Redesigning a helical minibinder against a rheacalcin-2-like protein from Podarcis

The target is a rheacalcin-2-like protein from the lizard genus Podarcis, and the sequence used may be only one of its domains. The site poses a mixed chemical problem. Aromatic side chains offer broad greasy faces, but acidic and basic residues lie close around them, and exposed backbone and small polar groups want hydrogen-bonding partners. A binder must therefore bury hydrophobic surface without leaving charges unmatched. Both the structures and the outcomes below were computed, not measured: a model judged predicted interfaces, and whether any of these designs binds in reality is unknown.

The target sequence was: MSLISCFHCVLLGLLATDFFPRGTKAVECPTGWLLHGAYCYGVFSAKLSWKEADEDCMAYSKRGHLASILSSSQGAMISSHLQTLEDEEDFPTGIWIGLHDPNKKGYWKWADRSILNYSPWSKEEVLLEPGTPTKGGCVYLSARTDFAKFHIAPCSEKMRYMCKMMFG

The 79-residue minibinder from which the work began was: MKKYGNLTAEEFYFRFAKSEIEAYLKDHKIELTEEQIAAYTYRFMKELAAVPDKAAVSDAKGLRKHMRKFNKKIKEEHQ

On the target, W33, F44, Y60 and F167 supply the aromatic surface. E28, D56, D87 and D90 carry negative charge around it, and K47, K62 and R160 carry positive charge. The starting binder had no reliably predicted placement on this surface, so its own contacts could not be read at first. Each step below was compared with the best design up to that point, called the template.

Step 1. The change R15K, in the binder's first helix, was predicted to be tolerated, with no real difference from the starting design, which remained the template. K15 was modelled against the target's Y60, whereas R15 had no dependable placement to compare. Both side chains are long and positively charged, which may be why the exchange mattered little.

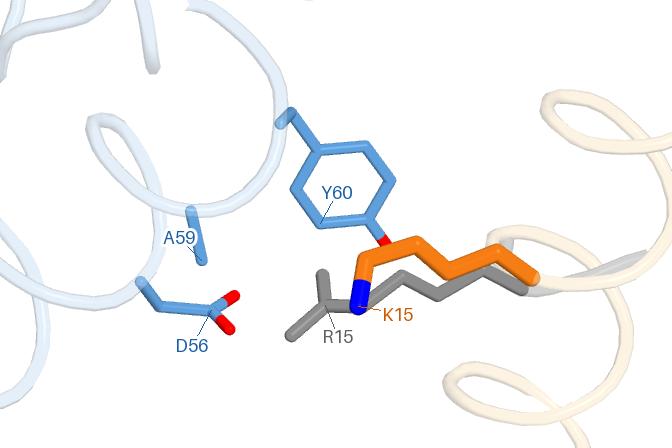
The change R15K near target residues D56, A59 and Y60, with the old side chain in gray, the new one in orange and the target in blue. The close-ups each come from a single predicted structure, whose polar contacts are dashed; a bond that most other predictions lack is treated as absent in the text.

Step 2. Three changes were made together: G5D in the loop before the first helix, and Y13M and F16I within that helix. The combination was computed to be unfavorable, and the template stayed as it was. Neither design had a trustworthy placement at these positions, so the contacts do not explain the result, and the three changes cannot be told apart.

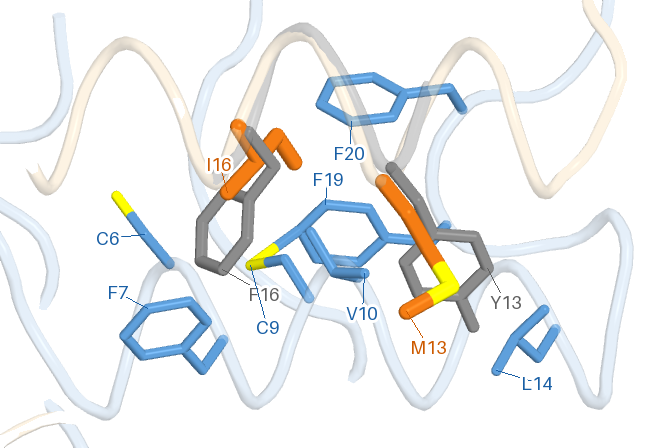
The changes Y13M and F16I, with the old binder laid onto the new pose, near target residues C6, F7, C9, V10, L14, F19 and F20.

Step 3. K54E, in a binder loop, was computed to be favorable, and the design carrying it became the template. The change reversed a charge, yet E54 held no steady contact with the target. The interface could now be read in the model, but nothing in E54's own contacts accounts for the gain.

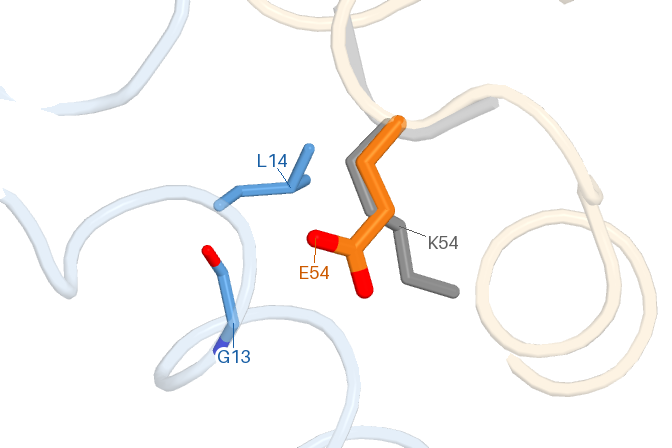
The change K54E, with the old binder laid onto the new pose, near target residues G13 and L14.

Step 4. N6L, in the loop before the first helix, was predicted to be damaging, and the template was kept. The side chain of N6 had hydrogen-bonded to the backbone of the target's A59, while its backbone paired with that of Y60. L6 kept the backbone pairing and lay against Y60, S61 and K62, but the bond to A59 was gone. Leucine has no polar group with which to replace it, a likely contributor to the loss. The pose also moved, and the binder's A23 and R64 lost contacts with A46 and S45.

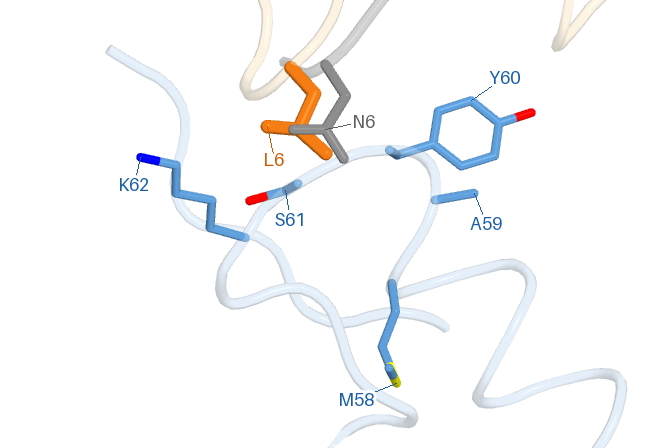
The change N6L near target residues M58, A59, Y60, S61 and K62.

Step 5. One position earlier in the same loop, G5S was computed to be unfavorable, so the template did not change. G5 itself made only glancing contact with Y60, S61 and F167, and S5 did no more with A59 and K62. The larger difference was next door, where the binder's Y4 lost its packing against C29, P30 and F167 as the pose shifted. Perhaps even a small side chain is poorly accommodated where glycine had none.

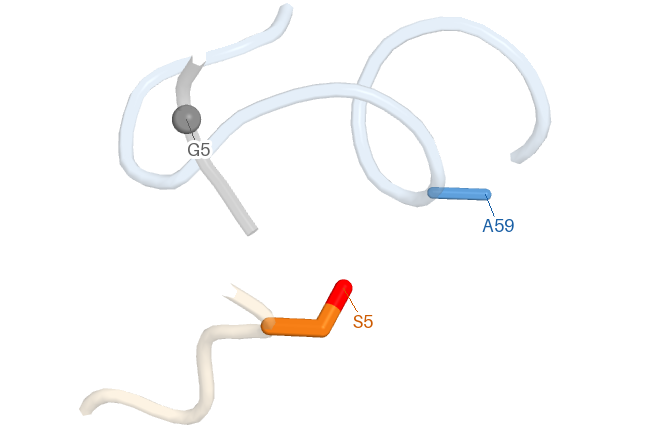
The change G5S, with the old binder laid onto the new pose, near target residue A59.

Step 6. K2L and N6D in the leading loop, together with E20Q in the first helix, were predicted to be highly damaging, and the template was retained. K2 had formed a salt bridge with the target's E28, N6 had bonded to the backbone of A59, and E20 had hydrogen-bonded to S45. None of these contacts could be read dependably in the variant. Removing the charge of K2 forfeits its attraction to E28, but the trial does not show how much each change cost.

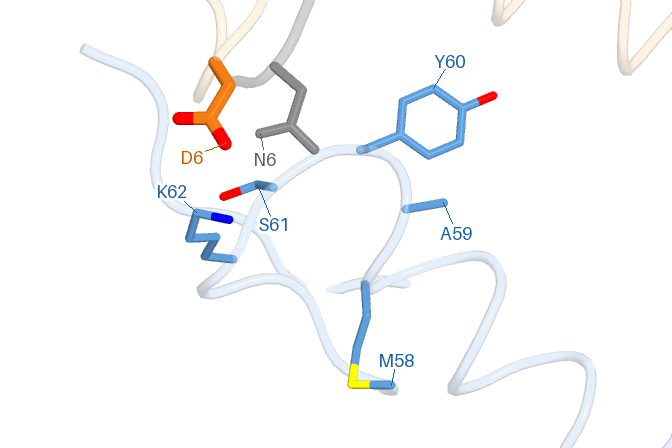
The change N6D near target residues M58, A59, Y60, S61 and K62.

Step 7. D27W, at the far end of the first helix, was predicted to be tolerated, leaving the template in place. D27 had only brushed K47, and W27 packed against D90 instead. Some contacts made by the binder's N6 and R64 disappeared as the pose moved. With so slight a contact at the outset, there was probably little to lose here.

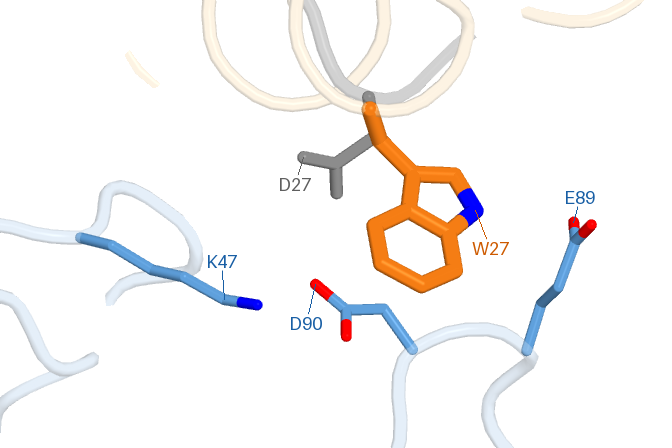
The change D27W near target residues K47, E89 and D90.

Step 8. In the second helix, Y42W was computed to be neutral, and the template was not replaced. Neither aromatic side chain had a steady contact with the target. The pose shifted a little and N6 no longer packed on S61, with no appreciable effect on the predicted outcome. Exchanging one large aromatic for another away from the interface would be expected to change little.

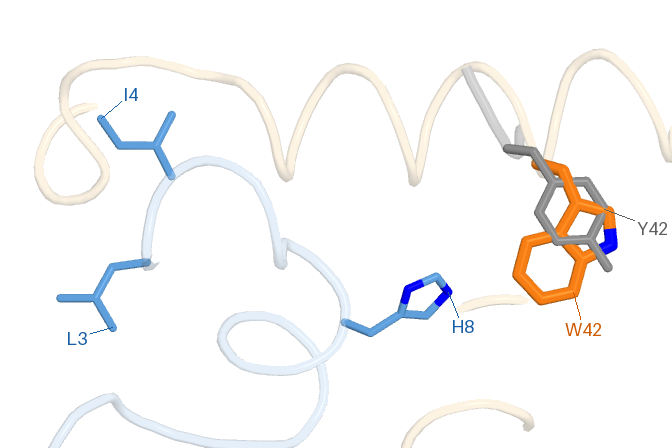
The change Y42W near target residues L3, I4 and H8.

Step 9. L7Q in the leading loop, L48V in the second helix and R68K in the third were made together and computed to be unfavorable; the template stood. L7 had packed on the target's Y60, L48 had touched nothing steadily, and R68 had only grazed E88. The variant had no dependable placement. Polar glutamine is a poorer match than leucine for an aromatic face, which makes L7Q a plausible contributor, though not an isolated one.

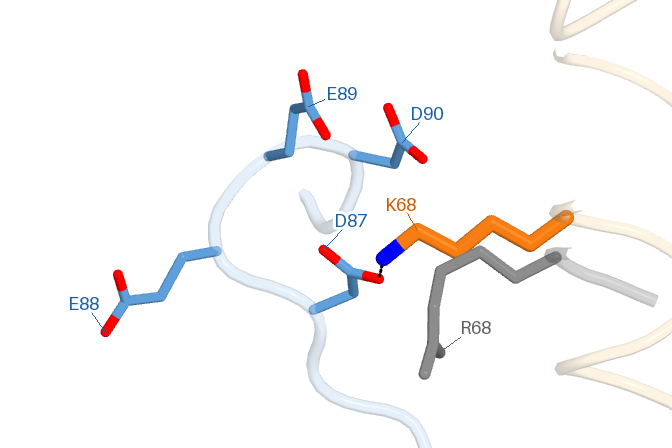
The change R68K near target residues D87, E88, E89 and D90.

Step 10. Y4V, in the leading loop, was predicted to be damaging, and the template was carried on unchanged. Y4 had packed against C29, P30 and F167, and V4 reached only F167. The smaller side chain presumably covered less of this hydrophobic patch. The pose shifted too, and the hydrogen bond from the binder's R64 to S45 was lost.

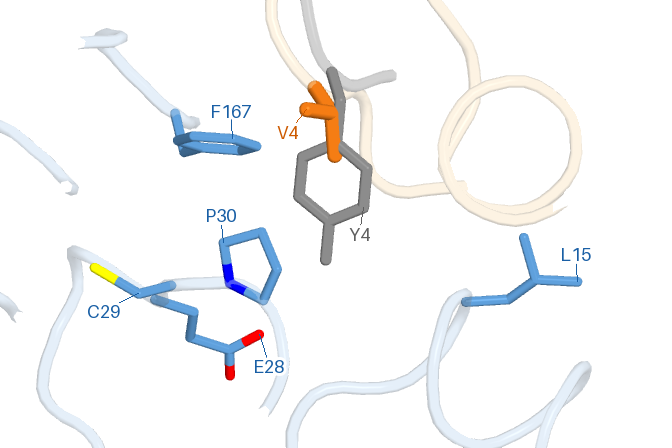
The change Y4V near target residues L15, E28, C29, P30 and F167.

Step 11. Y4F in the leading loop, F16Y in the first helix and R68M in the third, made together, were computed to be favorable, and the design with all three became the template. F4 kept the packing on C29, P30 and F167. Y16 held on to F44, added W33, and hydrogen-bonded to the backbone of V43, an addition that a hydroxyl group makes possible. M68 made only light contact with D87 and E89, while the binder's K72 gained a salt bridge with E89. Y16 shows the clearest new contacts, but the gain belongs to the set.

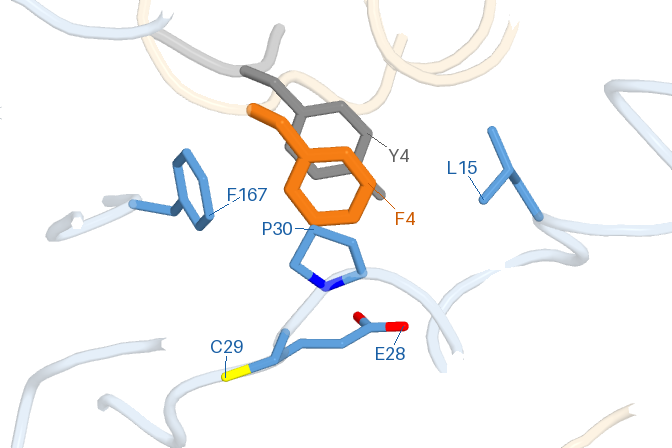
The change Y4F near target residues L15, E28, C29, P30 and F167.

Step 12. Y16R, at the position just altered, was predicted to be severely damaging, and the template was kept. R16 still hydrogen-bonded to the backbone of V43 and packed on F44, but lost W33. A charged side chain probably suits this aromatic surface less well than tyrosine's ring. The shifted pose also cost the binder's N6 its packing on Y60 and S61, and E20 its packing on S45.

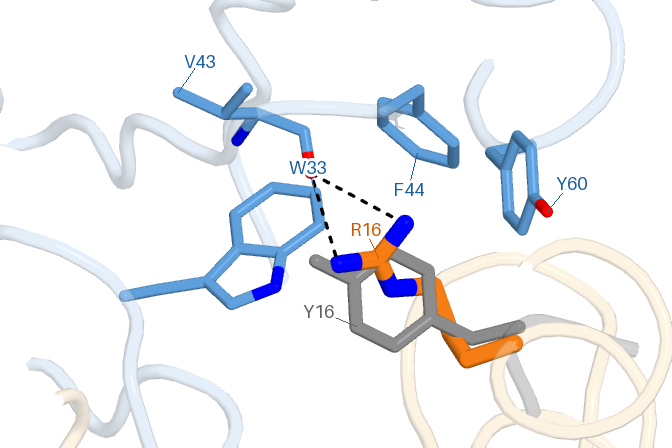
The change Y16R near target residues W33, V43, F44 and Y60.

Step 13. F12Q and R15W in the first helix, with K72M in the third, were computed to be strongly unfavorable, so the template remained. F12 had packed against P30, W33, Y60 and F167. R15 had formed a salt bridge with D56 and a hydrogen bond to Y60, and K72 had paired with E89. The variant offered no reliable placement. Losing hydrophobic surface and two positive charges together is a reasonable explanation, but the share of each is unknown.

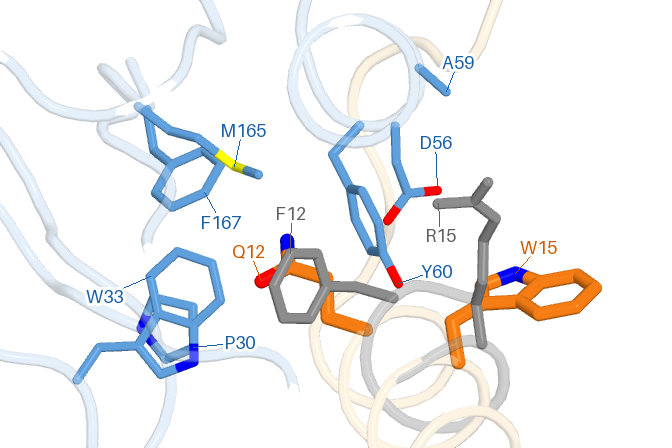
The changes F12Q and R15W, with the variant laid onto the earlier design's pose, near target residues P30, W33, D56, A59, Y60, M165 and F167.

Step 14. A17Y, in the first helix, was predicted to be highly advantageous, and its design became the template. Neither A17 nor Y17 had a steady contact with the target. As the pose shifted, R15 gained a hydrogen bond from its backbone to Y60, while N6 lost its backbone pairing with Y60 and its packing on Y60 and S61. These mixed exchanges do not explain so large a gain.

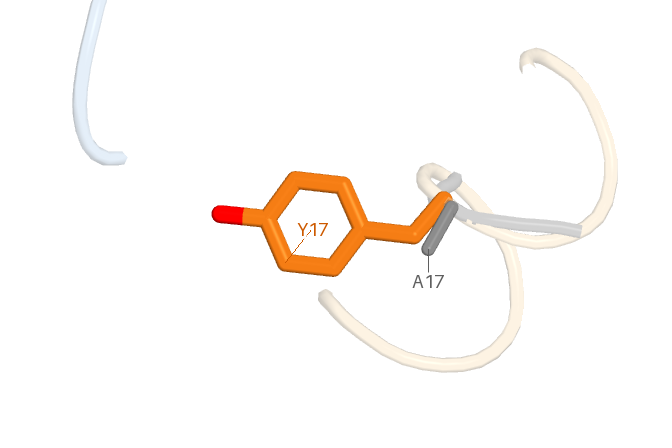
The change A17Y, with no target residue close enough to be drawn.

Step 15. S19T, two positions further along the same helix, was predicted to be tolerated, without displacing the template. Both side chains only grazed A46 and Y60. The backbone hydrogen bond from R15 to Y60 was lost, at no evident cost. Serine and threonine are both small and carry a hydroxyl, in keeping with the even result.

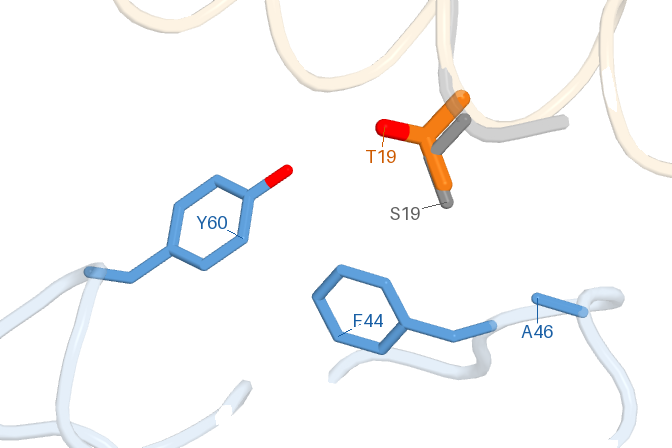
The change S19T near target residues F44, A46 and Y60.

The best design overall was therefore that of step 14, which combined K54E, Y4F, F16Y, R68M and A17Y and was predicted to be far better than the start. Its sequence was: MKKFGNLTAEEFYFRYYKSEIEAYLKDHKIELTEEQIAAYTYRFMKELAAVPDEAAVSDAKGLRKHMMKFNKKIKEEHQ

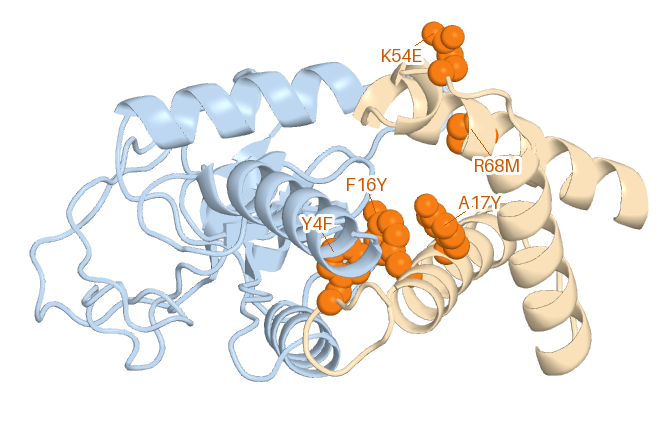
The whole final complex, with the target in pale blue, the binder in pale orange, and the side chains that differ from the start as orange spheres.

What this target wants from a binder, as far as the predictions go, is a first helix and leading loop that match its mixed surface. At position 4 they favor a large aromatic side chain against C29, P30 and F167; valine fell short, and phenylalanine kept the contacts, though it was tested only in company. Position 12 carries a phenylalanine among P30, W33, Y60 and F167, and position 16 favors tyrosine, which joins W33 and F44 to the backbone of V43. Arginine there is best avoided.

Around this core, charge and polarity should be matched. K2 faces E28, E20 bonds to S45, and D27 pairs with K47 in the final model, although tryptophan was tolerated at 27 in an earlier template. A positive side chain suits position 15, near D56 and Y60. Y13, packed on P30 and T31 and bonded to T31, is also worth keeping, though its replacement was tested only within a set. The predictions disfavor adding a side chain at G5 or putting leucine at N6, yet the best design lost N6's contacts with Y60 and S61, so those contacts are not indispensable. One blemish remains: the binder's R64 sits near the target's R160, a like-charge pairing to avoid. Finally, K54E and A17Y improved the predictions without steady target contacts of their own, a reminder that the visible interface does not explain everything.